The target was a PqqD family peptide modification chaperone from Actinomycetes.

Target sequence: MRLRDGVHAILTDTAGALLDERSGRWTHLSGTAAVALRLLLSTEERRQAIEEFAGRFAVPREQAEQDLLAVERGLTDRGLLAAPRRRGRRWWR

Starting minibinder sequence: HEPTNREILEALRERIEEAEANGELIDEEGTIPIKIPEGASSERIKEFLNKYAEHFLDFFSALIEAKDSDEEIPEKVIQDFLNKLDELIEEEN

The two are predicted to dock like this:
Amino acid sequence: MRLRDGVHAILTDTAGALLDERSGRWTHLSGTAAVALRLLLSTEERRQAIEEFAGRFAVPREQAEQDLLAVERGLTDRGLLAAPRRRGRRWWR
Amino acid sequence: HEPTNREILEALRERIEEAEANGELIDEEGTIPIKIPEGASSERIKEFLNKYAEHFLDFFSALIEAKDSDEEIPEKVIQDFLNKLDELIEEEN
Repeated sequence: MRLRDGVHAILTDTAGALLDERSGRWTHLSGTAAVALRLLLSTEERRQAIEEFAGRFAVPREQAEQDLLAVERGLTDRGLLAAPRRRGRRWWR
Repeated sequence: HEPTNREILEALRERIEEAEANGELIDEEGTIPIKIPEGASSERIKEFLNKYAEHFLDFFSALIEAKDSDEEIPEKVIQDFLNKLDELIEEEN
């Protein structure tokens, strides 16, 4: 998972924001969502990100998976993520 | 001409006042419509964020907290942030 080019992330342990330079608008992230996003961006395997998130917030793995999916869906709906590479279509910038 | 840090701060201050007057500081999805001025390069934006993003995150967190509690945003929170922006604007040169 990657952010779209021109999206700037400011992520702390307690809050985050994404600034989309195309629109100039900000999306605020709770501290939980900011940690989730950091894990999704930095971890190659989804299972590892889920386990680390679950351990950090002391929630069941299933809840952690749903929380990470919710963040990913929210960013997708806002157009903040890079296009998927695996579609077999030519996505150019 | 590319906006300076001072010009970005001034524009954001004005846009916060306008959004407050219109009751539009934050939408239902947590997006904050207070736009960065047009013409800022990615490099300018990154420099601006490295220096000032922490102040904006604190303000955004307060906005989200009020929204999540189904409360009006306290006027003092907004005025304190506008005063902080005035201080930062005066320090920019």

All structures and outcomes here were computed predictions, and none was tested by experiment.

## Mutant 1

Thr31Glu in a binder loop and Ser61Thr in helix 2 together improved predicted binding. Thr31 had only rested against target Arg25, whereas the longer, negatively charged glutamate formed salt bridges with both Arg25 and Arg78. Thr61 retained a hydroxyl and kept the hydrogen bond to target His28. The charge pairing was a plausible source of the gain, although neither substitution was tried alone. This mutant became the parent, the best design so far and the base for further substitutions.

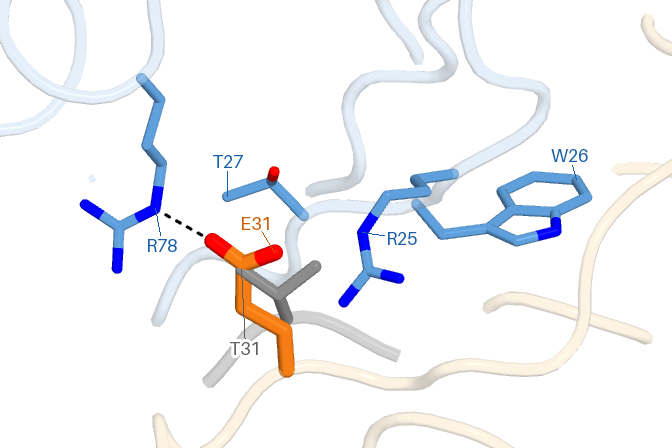
Thr31Glu is shown with the old side chain in gray, the new one in orange and target Arg25, Trp26, Thr27 and Arg78 in blue. Only one of the repeated predictions is pictured each time, with dashes for its possible hydrogen bonds; some don't hold up in repeat predictions, and the text doesn't count them.

## Mutant 2

With Ile34Leu in the loop and Ser42Asp, Ile45Arg and Lys46Arg in helix 2, computed binding went down. Ser42 had hydrogen-bonded to target Glu21, and aspartate put a like charge beside that carboxylate. Neither arginine kept its predecessor's packing against target His8. These changes probably outweighed the new backbone hydrogen bond from binder Leu34 to target Gly24. The parent was kept.

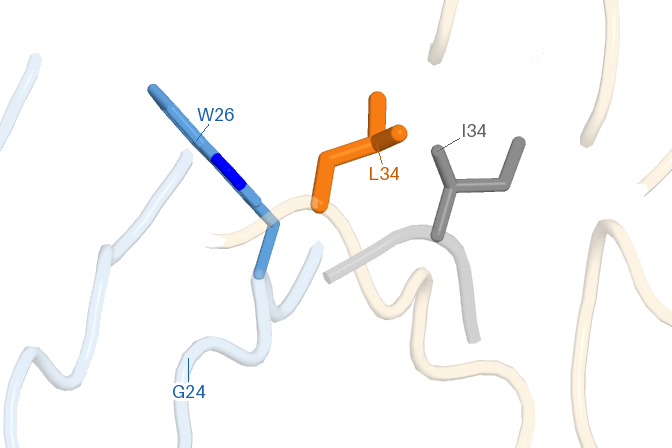
Ile34Leu is shown beside target Gly24 and Trp26.

## Mutant 3

The calculation strongly disfavored Glu31Pro in the loop combined with Phe56Ala, Phe60His and Thr61Ser in helix 2. Proline traded the salt bridges to target Arg25 and Arg78 for a backbone hydrogen bond to Arg25, and binder Ile34 lost its hydrogen bond to target Trp26. His60 still lay against Trp26, though with a more polar ring, and position 56 only grazed it before and after. Ser61 scarcely reached target His28. The damage may have been shared between loop and helix.

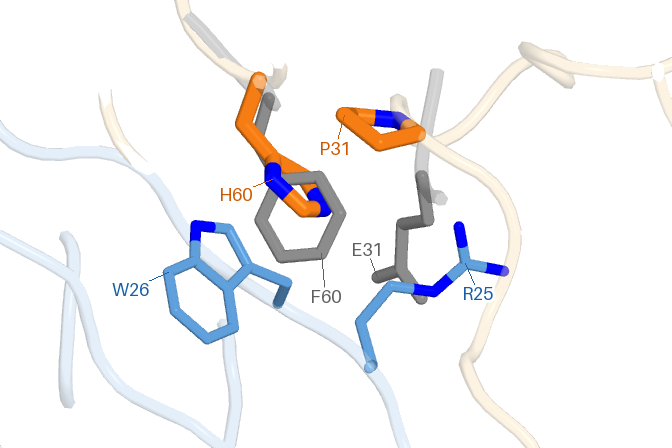
Glu31Pro and Phe60His are shown with target Arg25 and Trp26, with the old binder laid onto the new pose.

## Mutant 4

Glu31Met in the loop and Ser42Tyr in helix 2 were predicted to destabilize the complex greatly. The binder could not be placed reliably, so its new contacts were unknown. Methionine lacked the charge that had paired with target Arg25 and Arg78, and tyrosine may have been too large to reproduce serine's hydrogen bond to target Glu21.

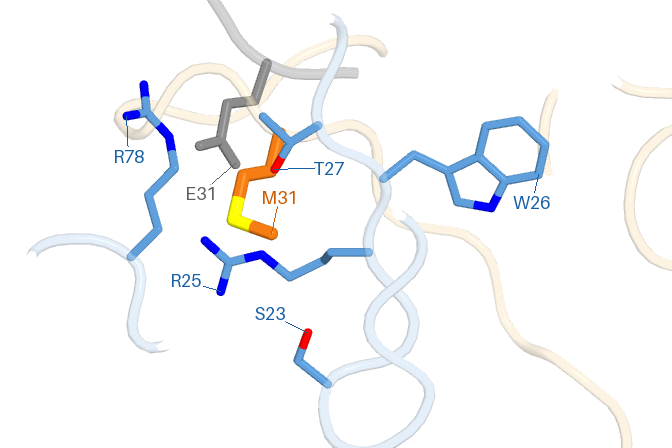
Glu31Met is shown with target Ser23, Arg25, Trp26, Thr27 and Arg78.

## Mutant 5

Predicted binding was reduced by Ile36Leu in the loop and Ile45Lys in helix 2. Ile36 had touched target Leu19, Gly24 and Trp26 and shared a backbone hydrogen bond with Gly24, but leucine kept only the Leu19 contact. Lys45 stayed against target Glu21 without forming a salt bridge and lost the contact with target His8. As with arginine earlier, a positive charge here seemed a poor exchange for isoleucine's packing.

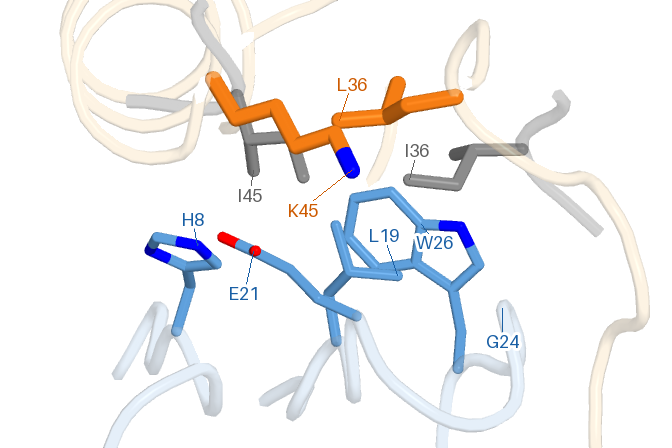
Ile36Leu and Ile45Lys are shown among target His8, Leu19, Glu21, Gly24 and Trp26.

## Mutant 6

Lys46His and Leu49Asn, both in helix 2, sent computed binding sharply down. Leu49 had filled a largely nonpolar patch formed by target His8, Ile10, Leu19 and Trp26. Asparagine reached only His8 in that patch and hydrogen-bonded to the backbone of target Ala9. His46 also lost most of lysine's contact with target His8. The new polar bond probably could not repay the lost hydrophobic burial.

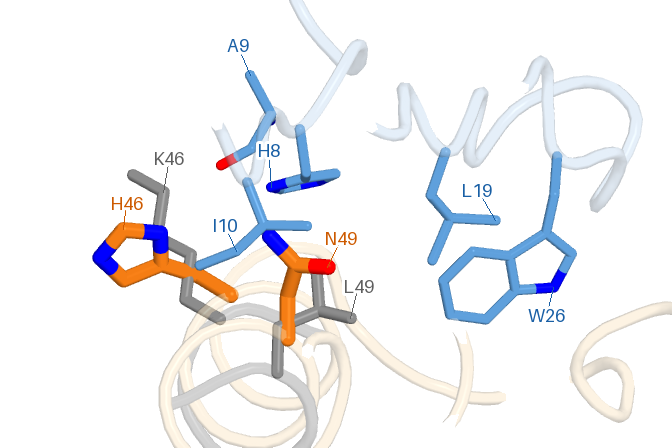
Leu49Asn and Lys46His are shown with target His8, Ala9, Ile10, Leu19 and Trp26.

## Mutant 7

The helix 2 pair Leu49Gln and Phe60Tyr was heavily disfavored by the calculation. No dependable bound arrangement emerged, leaving only the parent's contacts to reason from. Glutamine brought an amide to the position facing target Ile10, Leu19 and Trp26, and tyrosine added a hydroxyl to the ring that had met Trp26. A penalty for polarity at position 49 would fit the asparagine result as well.

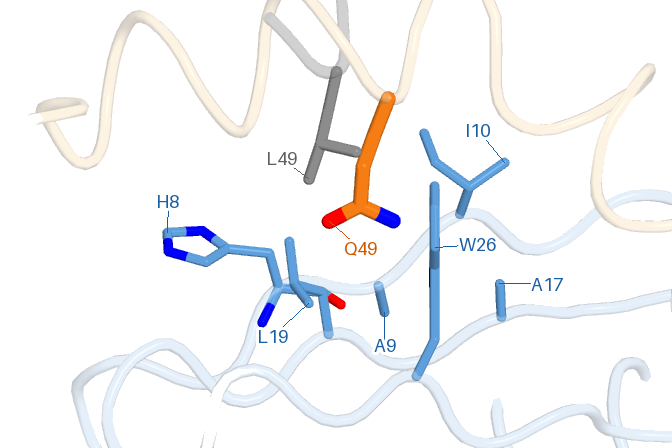
Leu49Gln is shown with target residues including His8, Ile10, Leu19 and Trp26.

## Mutant 8

Computed binding fell with Glu31Lys in the loop and Phe60Leu in helix 2. The charge reversal removed the salt bridges to target Arg25 and Arg78, leaving lysine only in glancing contact with the similarly charged Arg25. Leu60 still met target Trp26, but without an aromatic ring. Binder Ile36 also lost its packing and backbone hydrogen bond with target Gly24. Either substitution could have contributed to the loss.

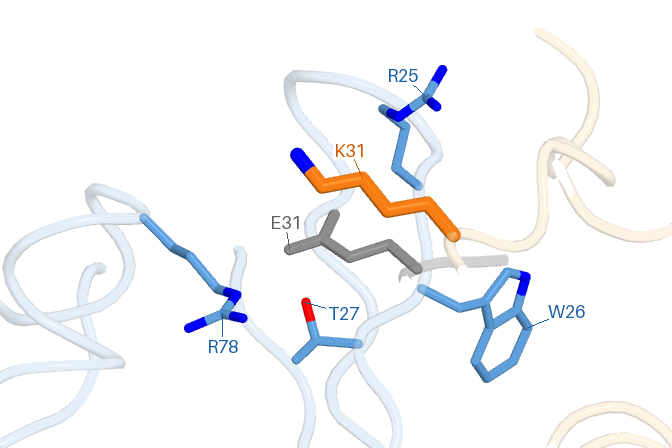
Glu31Lys is shown near target Arg25, Trp26, Thr27 and Arg78.

## Mutant 9

Ile45Pro and Leu49Ile in helix 2 greatly reduced predicted binding. The contacts did not explain this well, since Pro45 still touched target His8 and Glu21, and Ile49 kept all of leucine's partners. Proline lacks the backbone NH used in helical hydrogen bonds, and β-branched isoleucine suits a helix less well than leucine, so the cost may have lain in the helix itself.

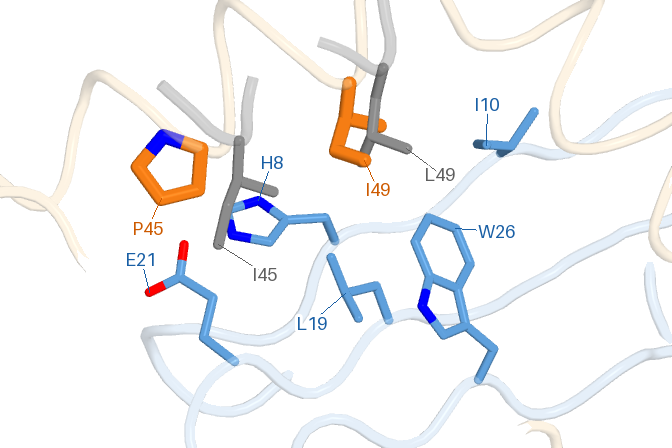
Leu49Ile and Ile45Pro are shown with target His8, Ile10, Leu19, Glu21 and Trp26.

## Mutant 10

Asp27Glu in the loop, with Ser42Leu, Ala53Pro and Ile64Leu in helix 2, was predicted to destabilize the complex severely. The binder's placement was too uncertain to give contacts. In the parent, these positions had met target Arg25, Glu21, Ile10 and His28, respectively. A proline in mid-helix and the removal of Ser42's hydrogen-bonding hydroxyl were likelier causes than the two conservative changes.

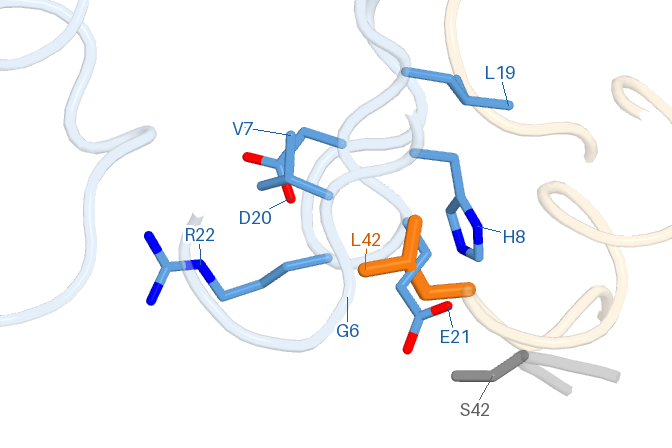
Ser42Leu is shown near target His8, Leu19, Asp20 and Glu21, with the mutant laid onto the earlier design's pose.

## Mutant 11

The loop substitutions Glu31Thr and Lys35Pro left predicted binding essentially unchanged. Threonine gave up the salt bridges but packed against target Arg25 and hydrogen-bonded to it. Pro35 stayed against target Gly24 and removed a positive charge that had sat close to Arg25. Relief of that repulsion may have offset the losses, or the salt bridges may have been worth less than they appeared. Neither substitution was carried forward.

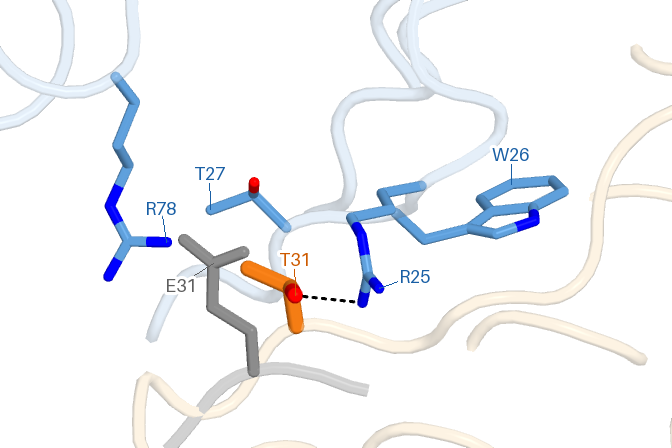
Glu31Thr is shown beside target Arg25, Trp26, Thr27 and Arg78.

## Mutant 12

Computed binding went up with His1Met at the N-terminus, Ala11Ser in helix 1, Ile34Leu in the loop and Ile64Val in helix 2. Positions 1 and 11 had no lasting contact with the target. Leu34 kept the backbone hydrogen bond to target Trp26 and gained one to Gly24, while binder Ile36 lost its own to Gly24. Binder Glu31 gained a hydrogen bond to target Thr27, and binder Lys35 no longer crowded target Arg25. The smaller Val64 still touched target His28, against which binder Thr61 now also packed.

A better-seated loop was one possible explanation, though no substitution was isolated and Ile34Leu had also appeared in a disfavored mutant. All four passed into the new parent.

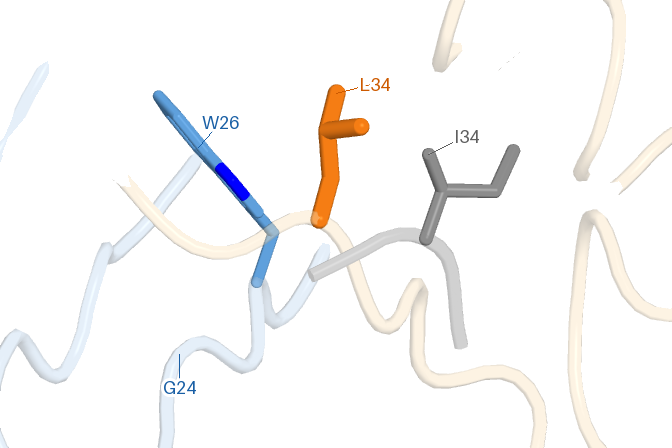
Ile34Leu is shown with target Gly24 and Trp26.

## Mutant 13

Ser42Glu and Phe60Arg in helix 2 caused a large drop in predicted binding. The calculation gave no trustworthy docked structure. Glutamate may have been repelled by target Glu21, echoing the like-charge approach seen with aspartate, while arginine replaced the nonpolar ring against target Trp26 with a flexible, charged chain.

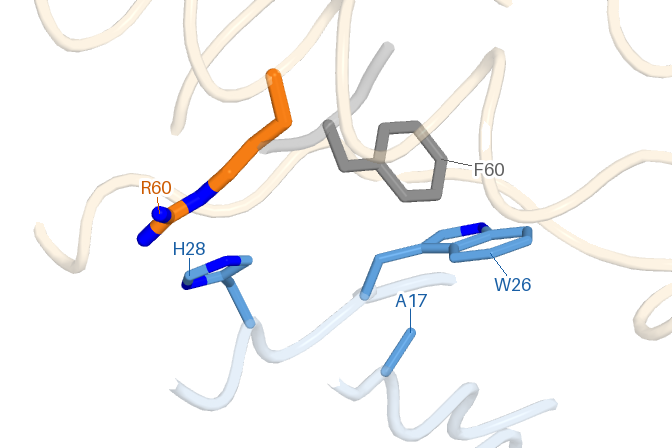
Phe60Arg is shown with target Ala17, Trp26 and His28.

## Mutant 14

Glu31Tyr in the loop and Leu57Ile in helix 2 were disfavored by the calculation. Tyrosine lay against target Arg25 and Arg78 but lost the salt bridges and the hydrogen bond to Thr27. Ile57 kept leucine's contacts with target Ala15, Gly16 and Ala17 and added Ile10. The extra packing apparently did not make up for the lost polar bonds, or for β-branching in the helix.

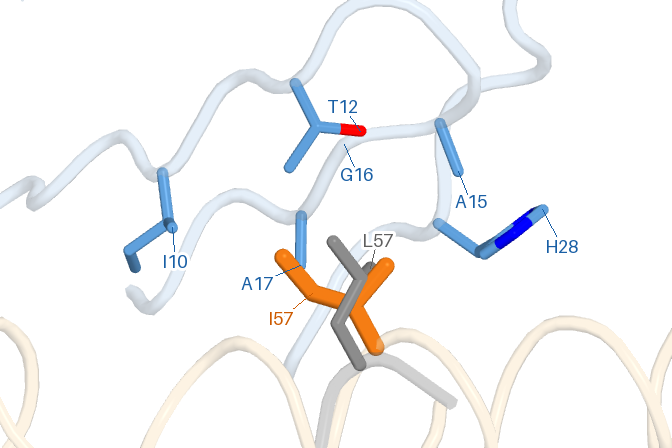
Leu57Ile is shown with target Ile10, Thr12, Ala15, Gly16, Ala17 and His28.

## Mutant 15

Glu20Ser in helix 1 and Ile36Met in the loop were predicted to stabilize the complex. Position 20 made no persistent target contact before or after. Met36 lay against target Leu19 as isoleucine had, and binder Leu49 lost its contact with target Ile10. Flexible methionine may have fitted Leu19 more comfortably, but the contacts did not account for the gain. This mutant became the parent.

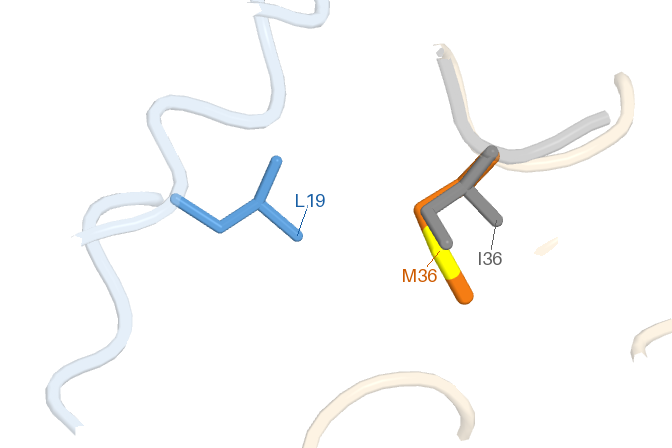
Ile36Met is shown beside target Leu19.

## Mutant 16

With Ile32Arg and Pro33Tyr in the loop, computed binding dropped steeply. Arg32 preserved the backbone hydrogen bond with target Trp26, and Tyr33 leaned on target Arg25, which proline had only brushed. However, binder Asp27 lost its salt bridge to Arg25, and binder Glu31 lost its bonds to target Thr27 and Arg78. Adding a positive charge and removing a rigid proline may have disturbed this polar network.

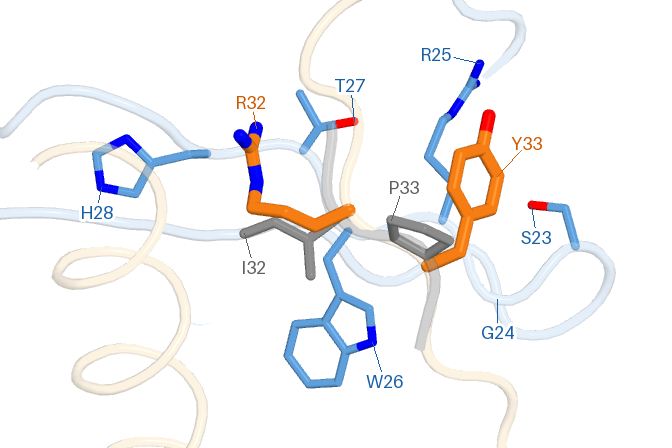
Ile32Arg and Pro33Tyr are shown along target Ser23 through His28.

## Mutant 17

Leu34Tyr in the loop and Thr61Met in helix 2 left predicted binding much reduced. Tyr34 kept the backbone bond with target Gly24 but exchanged the hydrogen bond to Trp26 for packing. Met61 still touched target His28, yet had no hydroxyl to bond with it. Both positions gained bulk and lost a hydrogen bond, which suggested that nonpolar contact was an inadequate replacement.

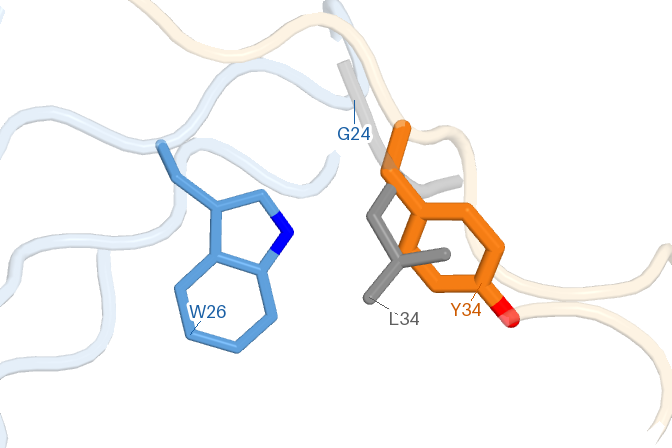
Leu34Tyr is shown next to target Gly24 and Trp26.

## Mutant 18

Leu34Asn, Lys35Asn and Met36Glu in the loop, with Phe60Leu in helix 2, were strongly disfavored by the calculation. Both asparagines made backbone hydrogen bonds with target Gly24, but position 34 lost its bond to target Trp26, and Glu36 left target Leu19 for Gly24. Leu60 remained against Trp26, while binder Thr61 lost its packing with target His28. Making the loop so polar probably cost it hydrophobic anchoring. The parent was retained.

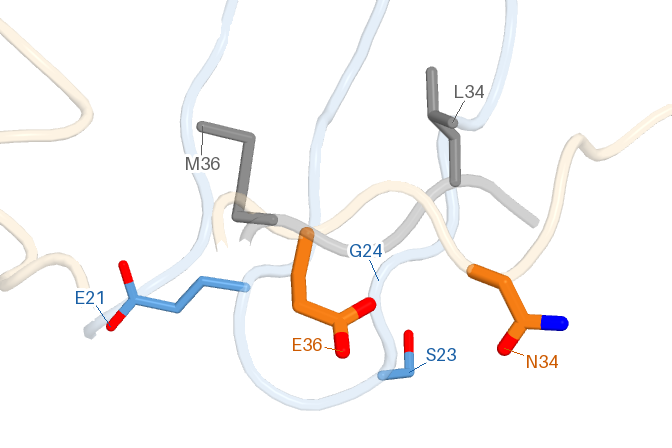
Leu34Asn and Met36Glu are shown with target Glu21, Ser23 and Gly24, with the old binder laid onto the new pose.

## The resulting design

The best design was mutant 15, whose predicted binding was far better than that of the starting sequence. It carried His1Met, Ala11Ser, Glu20Ser, Thr31Glu, Ile34Leu, Ile36Met, Ser61Thr and Ile64Val.

Final sequence: MEPTNREILESLRERIEEASANGELIDEEGEIPLKMPEGASSERIKEFLNKYAEHFLDFFTALVEAKDSDEEIPEKVIQDFLNKLDELIEEEN

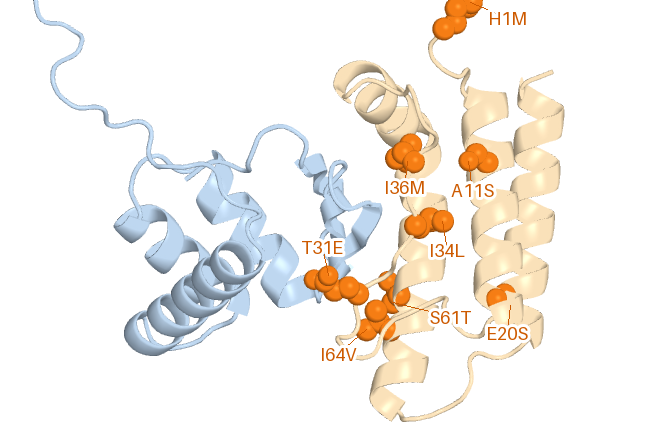
The whole final complex is shown with the target in pale blue, the binder in pale orange and the side chains that differ from the start as orange spheres.

## What the predictions favored

Every mutant combined substitutions, so preferences at single positions were inferred. In the binder loop, the predictions favored backbone hydrogen bonds from positions 32 and 34 to the target strand at Gly24 and Trp26, with leucine at 34 and methionine at 36 against target Leu19. Acidic side chains at 27 and 31 complemented target Arg25, and Glu31 also reached Arg78, although threonine served about as well at 31 when paired with Pro35.

Along helix 2, they favored a small hydroxyl side chain at 42 for target Glu21, isoleucine at 45 against target His8, leucine at 49 against target His8 and Trp26, and phenylalanine at 60 against Trp26. Binder Ala53 and Leu57 covered target Ile10 and Ala15 through Ala17, while binder Thr61 and Val64 offered target His28 a hydrogen bond and compact packing.

The changes to avoid, judging by the disfavored mutants, were acidic or bulky residues at 42, positive charges at 31, 32 or 45, polar side chains at 34, 36 or 49, replacement of Phe60, loss of the hydroxyl at 61, and proline in helix 2.